Target, the kinesin light chain (possibly one domain of it): MYNLASTYRNQGRWKEAEELDMKVMETRKQVLGPEHPSTLNGMHNLAYTLKQLGKIPDALTLIKKCADLRNKVLGLDHPDAISSSNALSDWETAVSHLLENQKQTTNFSGHPSSPANAHSCRSSN
Starting binder, a 93-residue minibinder: QSRKSPRRPPSDRRKERIVEIYLDFILFPMEMKEKKGDDDDDDELRKFYRDMLSNLSDEELRALRPIYKQMGDDETSELVKDVMKSILKKRAQ

The site lay mostly on target helices, along Leu4, Tyr8, Glu19, Leu20, Lys23, Val24, Thr27, Arg28, Gln30, Val31 and Leu32, with Met1, Tyr2, Arg13 and His36 in loops. It mixed greasy patches with charged and polar groups. The starting binder covered it chiefly with helix 1. Val19, Tyr22, Leu23 and Leu27 supplied nonpolar contacts, Glu20 paired with target Arg28, and Glu34 reached target Tyr8 and Arg13. Helix 3 added Ile67, Gln70 and Met71 around target Thr27, Gln30 and Val31. Both the structures and the binding outcomes described here were computed from models of the two proteins together; none was measured. Each round was compared with the baseline, the best design so far.

The first round tested Tyr22→Phe/Met71→Gln/Leu79→Val. Tyr22 packed against target Thr27, Met71 against target Thr27 and Gln30, and Leu79 had no steady contact. Binding with the three mutations was predicted to worsen greatly, and the baseline stayed. The model did not settle on a reliable placement, so new contacts could not be read. Putting polar Gln where Met had made nonpolar contact may have contributed, but the mutations were not separated.

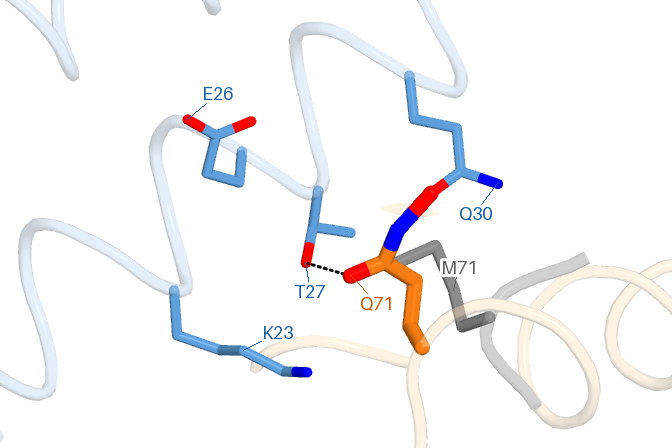
Met71→Gln on the binder, with the old side chain in gray, the new one in orange and target Lys23, Glu26, Thr27 and Gln30 in blue. Throughout, dashed lines are the polar contacts of just the one model drawn; the text follows the consensus of the predictions, so the two can differ.

The next round changed Tyr49→Phe in helix 2, at a residue without steady target contact. Incorporating it was predicted to boost affinity, and it became the new baseline. Phe49 did not touch the target either, but the pose shifted: binder Phe28 now met target Asn3, Leu4 and Leu20, while Gln70 lost its hydrogen bond to the Gln30 backbone. The contacts do not show how one distant hydroxyl led to this.

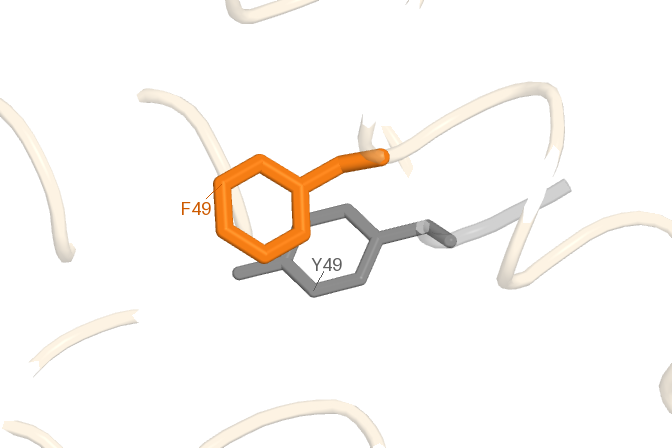
Tyr49→Phe in binder helix 2, with no target residue close enough to be drawn.

Asp74→Pro came next, in a binder loop away from the target. Judged against the baseline, the variant's predicted hold on the target was looser, so the mutation was dropped. Pro74 made no contact, and Met71 even gained packing on target Thr27 and Gln30. The contacts therefore leave the loss unexplained; proline's stiff backbone is one possible cause.

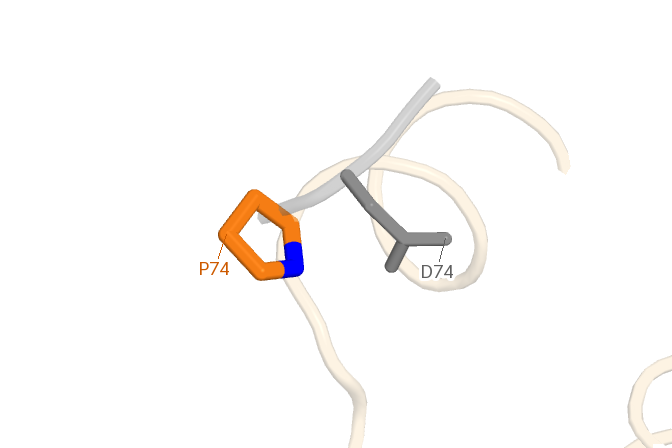
Asp74→Pro in a binder loop, with no target residue close enough to be drawn.

Glu16→Val/Asp24→Pro/Phe28→Gln altered three helix 1 residues at once. Glu16 packed on target Leu32 and His36 and hydrogen-bonded to His36; Asp24 packed on Met1; Phe28 packed on Asn3, Leu4, Leu20 and Val24. With these mutations, the binder was expected to bind far less tightly, and the baseline stayed. No dependable pose emerged. Proline inside a helix tends to disrupt it, which may have mattered here, though the round cannot apportion blame.

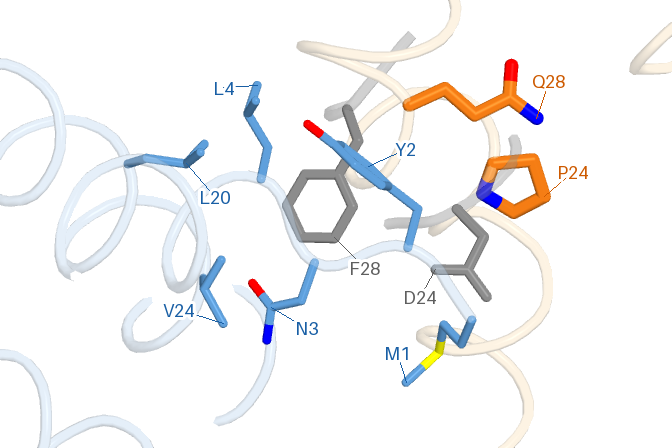
Phe28→Gln and Asp24→Pro on binder helix 1, with target Met1, Tyr2, Asn3, Leu4, Leu20 and Val24.

Gln70→Thr was then tried alone. Gln70, in helix 3, hydrogen-bonded to target Gln30. Applied to the baseline, the mutation strongly disfavored binding in the prediction and was not kept. The modeled placement was too uncertain to give new contacts. Thr is shorter than Gln, so it probably could not reach Gln30 as well.

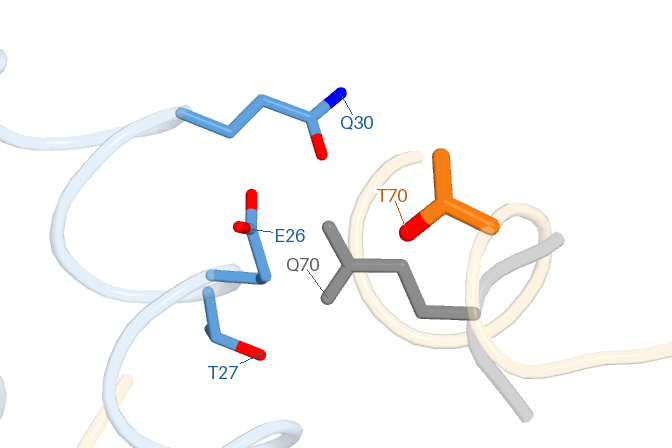
Gln70→Thr on binder helix 3, with target Glu26, Thr27 and Gln30.

Glu20→Val/Leu23→His followed, both in helix 1. In this baseline Glu20 had no steady target contact, while Leu23 packed on target Val24. The variant was scored against the baseline, and its predicted binding was judged much worse; neither mutation was carried forward. Again the model gave no trustworthy pose. A likely factor is that polar His suits Val24 less well than Leu does, but Glu20→Val may share the cost.

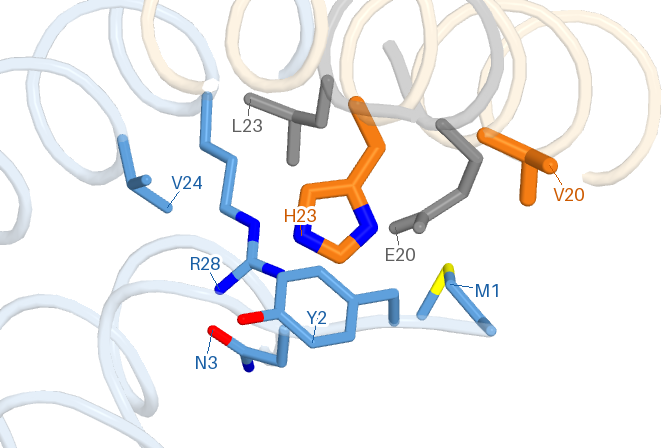
Leu23→His and Glu20→Val on binder helix 1, with target Met1, Tyr2, Asn3, Val24 and Arg28.

In the following round, Met30→Arg/Pro66→Asp changed two residues, one in helix 1 and one in helix 3, that had no steady target contact. Binding with the pair was predicted to improve, and both mutations entered the baseline. Arg30 formed a salt bridge with target Glu19 and packed on Leu4 and Leu20, whereas Asp66 stayed clear of the target. The pose also shifted, restoring Asp12's hydrogen bond to His36. The opposite charges of Arg30 and Glu19 offer a plausible reason, although Asp66 was not tested separately.

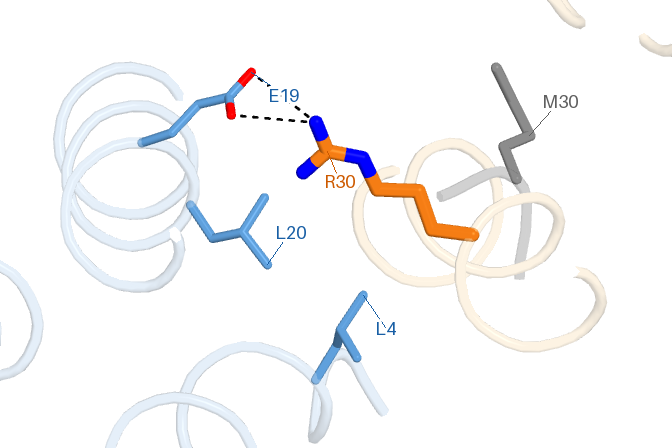
Met30→Arg on binder helix 1, with target Leu4, Glu19 and Leu20.

Asp12→Gln/Tyr22→Leu replaced the hydrogen-bonding partner of target His36 and the aromatic residue packed on target Thr27. Incorporating both was predicted to reduce affinity sharply, and the baseline stayed. With no reliable pose, the new contacts remained unknown. Leu lacks both the ring and the hydroxyl of Tyr, a possible source of the loss, but Gln12 came with it.

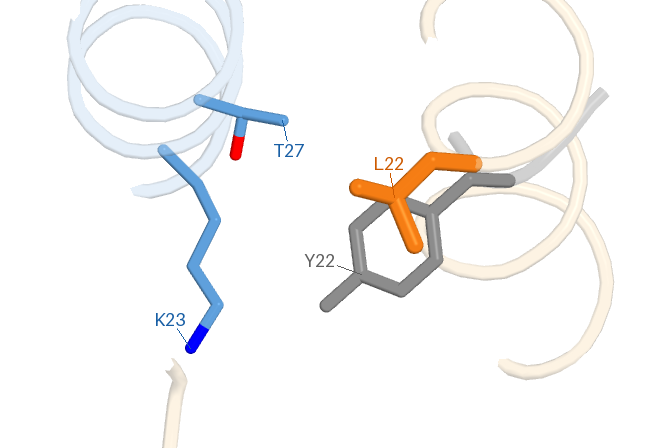
Tyr22→Leu on binder helix 1, with target Lys23 and Thr27.

Tyr22→Phe was next made by itself, again starting from a Tyr packed on target Thr27. Judged against the baseline, the variant's hold was predicted to be looser, and Tyr was retained. Phe22 still packed on Thr27 and added Lys23, but Lys15 lost its contacts with target Val31 and Leu32. Since the ring remained, the missing hydroxyl is the likely culprit, even though no hydrogen bond had been seen from it.

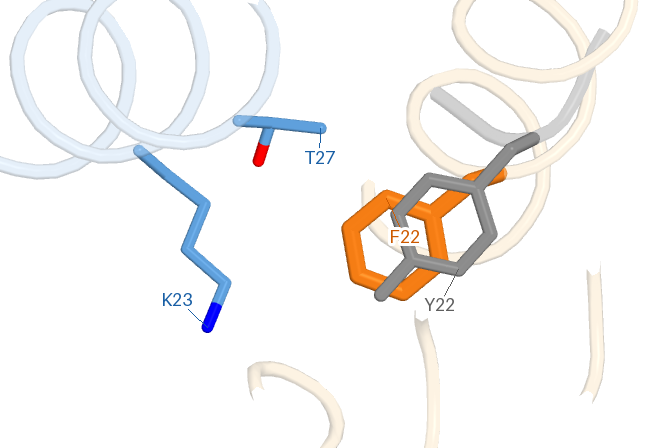
Tyr22→Phe on binder helix 1, with target Lys23 and Thr27.

Asp12→Met/Arg17→Lys/Glu20→Asp combined three helix 1 mutations. Asp12 hydrogen-bonded to target His36, Glu20 had a salt bridge with target Arg28, and Arg17 had no steady contact. With these changes, the binder was expected to bind about as tightly, so the baseline was left alone. Met12 only grazed Leu32 and His36, and Glu16 lost its hydrogen bond to Ser38. Asp20 kept the salt bridge, which may have helped to preserve binding.

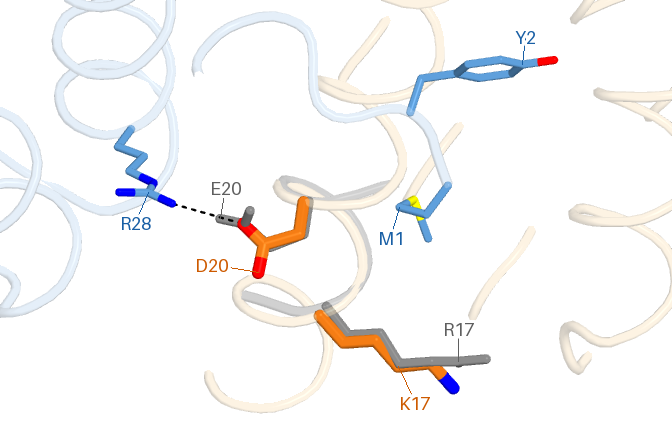
Glu20→Asp and Arg17→Lys on binder helix 1, with target Met1, Tyr2 and Arg28.

Val19→Ile/Glu34→Ser altered both ends of the helix 1 contact surface. Val19 packed on target Val31 and Leu32; Glu34 hydrogen-bonded to Tyr8 and formed a salt bridge with Arg13. Applied to the baseline, the pair strongly disfavored binding in the prediction and was discarded. Ile19 kept its contacts and added Arg28, while Ser34 had no steady contact. Uncharged Ser could not replace the salt bridge, a probable reason, though Ile19 was not cleared by a separate test.

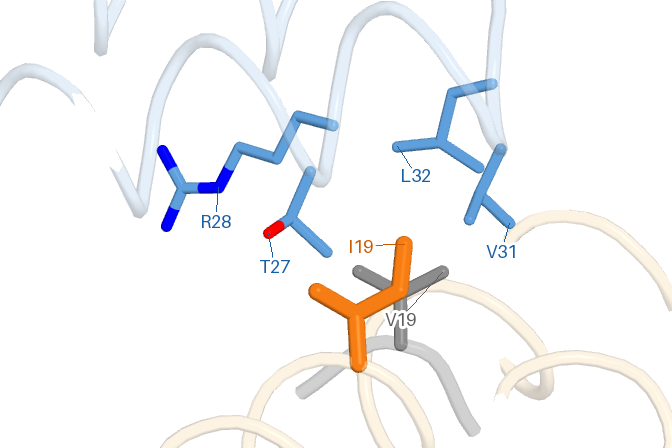
Val19→Ile on binder helix 1, with target Thr27, Arg28, Val31 and Leu32.

Arg8→Ala/Arg14→Met/Leu56→Ala went mostly outside the contact surface: Arg8 merely grazed target His36, and the other two had no steady contact. The variant was scored against the baseline, and its predicted binding was judged better. All three mutations were carried forward. None of the new residues held the target, and hydrogen bonds from Lys15, Glu16 and Asp24 disappeared, so the contacts do not account for the gain.

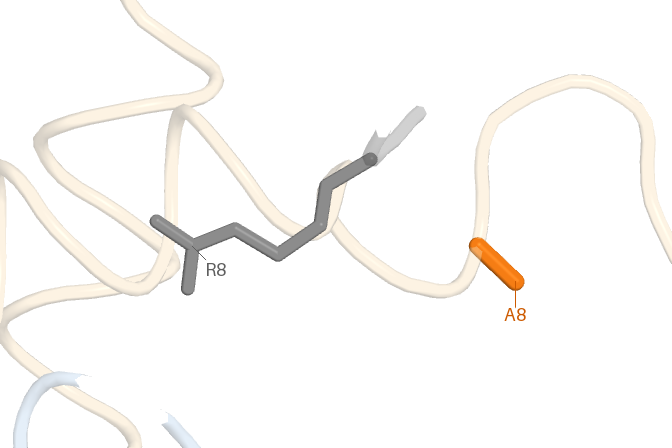
Arg8→Ala in a binder loop, with no target residue close enough to be drawn.

On this new baseline, Tyr22→Phe was repeated alone, with Tyr22 still packed on target Thr27. Binding with the mutation was predicted to worsen greatly, and Tyr stayed. Phe22 kept the Thr27 contact, but Gln70 lost its hydrogen bond to the Gln30 backbone. Losing the polar hydroxyl again seems the simplest explanation.

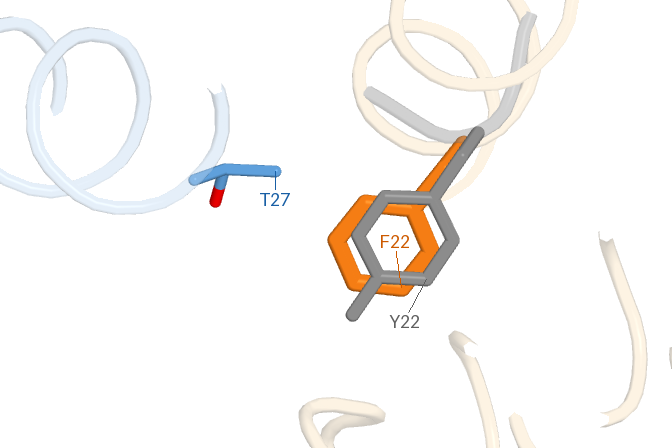
Tyr22→Phe on binder helix 1, with target Thr27.

Glu31→Gln/Gln70→Lys/Met71→Lys spanned helices 1 and 3. Glu31 packed on target Tyr2 and Leu4, Gln70 hydrogen-bonded to the Gln30 backbone, and Met71 packed on Thr27 and Gln30. Incorporating all three was predicted to reduce affinity by a wide margin, and none was kept. Gln31 held its contacts, Lys70 only brushed Gln30, and Lys71 hydrogen-bonded to Gln30 but lost Thr27. Charged Lys is probably a poor stand-in for nonpolar Met, though the three effects cannot be separated.

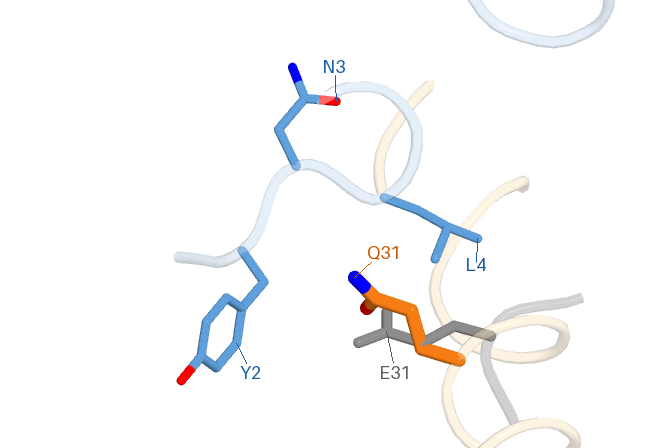
Glu31→Gln on binder helix 1, with target Tyr2, Asn3 and Leu4.

Met71→Val isolated that helix 3 position, where Met packed on target Thr27 and Gln30. Judged against the baseline, the variant's grip was predicted to be looser, and Met was retained. Val71 kept Thr27 but lost Gln30, while Gln70 gained packing on Val31. Val is nonpolar too, so its shorter side chain is the likely weakness.

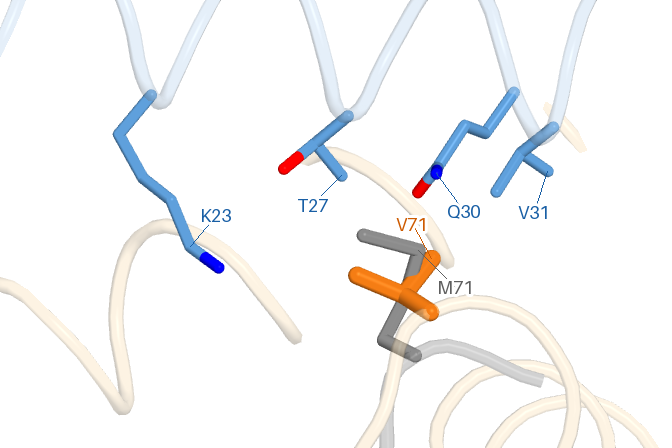
Met71→Val on binder helix 3, with target Lys23, Thr27, Gln30 and Val31.

Glu20→Asp/Tyr22→Phe paired a shorter acid with the loss of a hydroxyl. Glu20 had its salt bridge with target Arg28, and Tyr22 packed on Thr27. With both mutations, the binder was expected to bind much less tightly, and the baseline stayed. Phe22 kept Thr27, but Asp20 only skimmed Met1, and Gln70's hydrogen bond was lost. Asp's shorter reach may explain the missing salt bridge; Tyr22→Phe alone had already been predicted to be costly on this baseline.

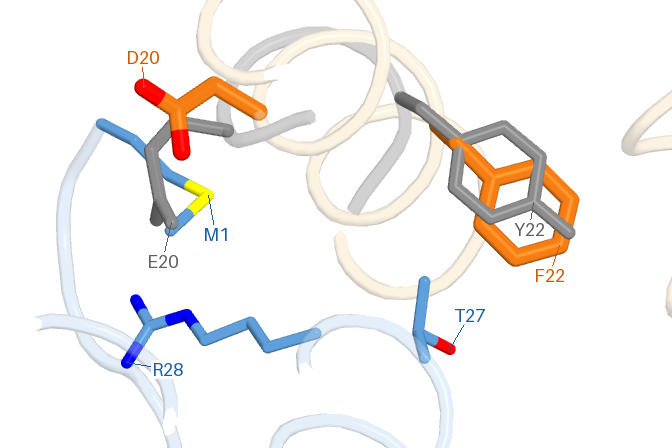
Tyr22→Phe and Glu20→Asp on binder helix 1, with target Met1, Thr27 and Arg28.

Asp12→Met/Leu27→Ala changed two more helix 1 residues. Asp12 now only grazed target His36, and Leu27 packed on Leu20. Applied to the baseline, the pair favored binding in the prediction, and both mutations were adopted. Met12 packed on Leu32 and His36, and Ala27 on Leu4, while Glu34 lost packing on Tyr8. Nonpolar Met beside Leu32 is a reasonable source of the gain, but Ala27's share is unknown.

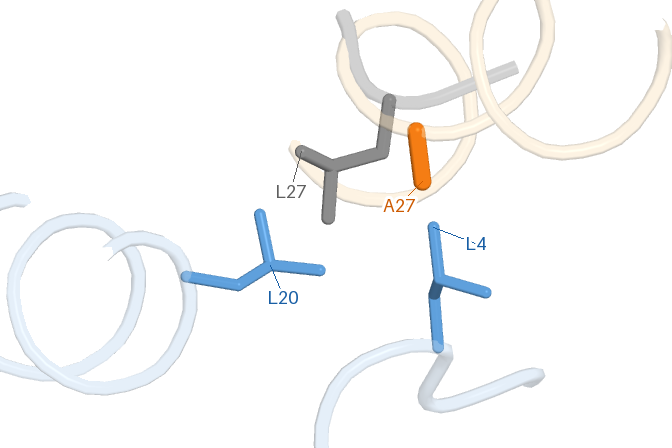
Leu27→Ala on binder helix 1, with target Leu4 and Leu20.

Leu45→Ser/Ser86→Lys changed residues in helices 2 and 4, neither with steady target contact. The variant was scored against the baseline, and its predicted binding was judged equivalent, so the baseline was unchanged. The new residues did not touch the target either, which fits the flat result.

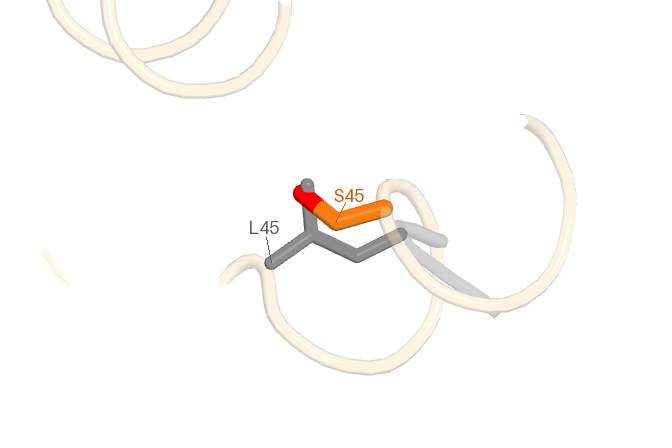
Leu45→Ser on binder helix 2, with no target residue close enough to be drawn.

Tyr22→Phe/Gly37→Ser joined the familiar helix 1 mutation to one in a loop. Tyr22 packed on target Lys23 and Thr27, and Gly37 had no steady contact. Binding with the pair was predicted to worsen greatly, and neither mutation was kept. Phe22 touched the same two residues, but Glu16 lost Leu32 and Gln70 lost its hydrogen bond. The absent hydroxyl is again a likely contributor, with Ser37's part unresolved.

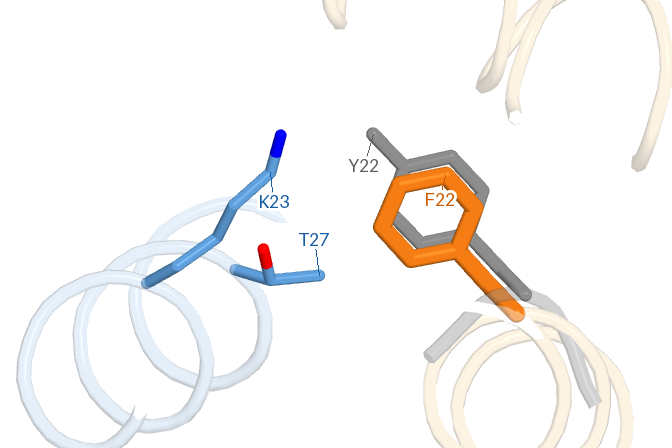
Tyr22→Phe on binder helix 1, with target Lys23 and Thr27.

The overall best was therefore the design with Asp12→Met/Leu27→Ala added to Tyr49→Phe, Met30→Arg/Pro66→Asp and Arg8→Ala/Arg14→Met/Leu56→Ala. Its binding was predicted to be far better than that of the starting binder.
Final binder: QSRKSPRAPPSMRMKERIVEIYLDFIAFPREMKEKKGDDDDDDELRKFFRDMLSNASDEELRALRDIYKQMGDDETSELVKDVMKSILKKRAQ

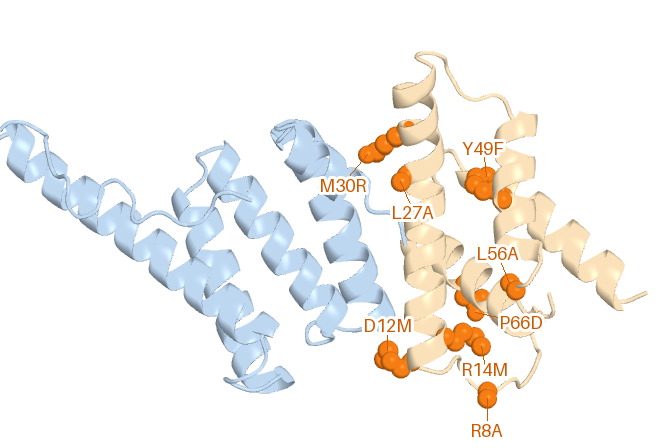
The whole final complex, with the target in pale blue, the binder in pale orange and side chains that differ from the start as orange spheres.

Taken together, the predictions favor a binder that lays helix 1 along the target and braces it with helix 3. Position 22 wants Tyr: Phe was predicted to be worse both times it was tested alone, even with its packing kept. Position 70 wants Gln, whose side chain reaches the target's Gln30 backbone; Thr alone was predicted to be far worse. Position 71 wants a long, nonpolar side chain such as Met against Thr27 and Gln30. Val was predicted to be worse, and the polar or charged replacements appeared only in losing combinations.

Acids suit positions 20 and 34, facing target Arg28 and Arg13, and Arg suits position 30, facing Glu19. The support is less direct here, because each of these positions changed only alongside others. Asp20 was tolerated when it kept the salt bridge. Nonpolar residues fit positions 19 and 23, near Val24, Val31 and Leu32, and Met at position 12 looks promising beside Leu32 and His36. Ala at 27 was accepted together with that Met, so its own value is open.

The predictions advise against removing the Tyr22 hydroxyl, shortening Gln70 or Met71, or placing proline at position 74. Proline within helix 1 is also a risk, though it was tested only in company. Residues away from the target still deserve attention: Tyr49→Phe was predicted to help without touching it.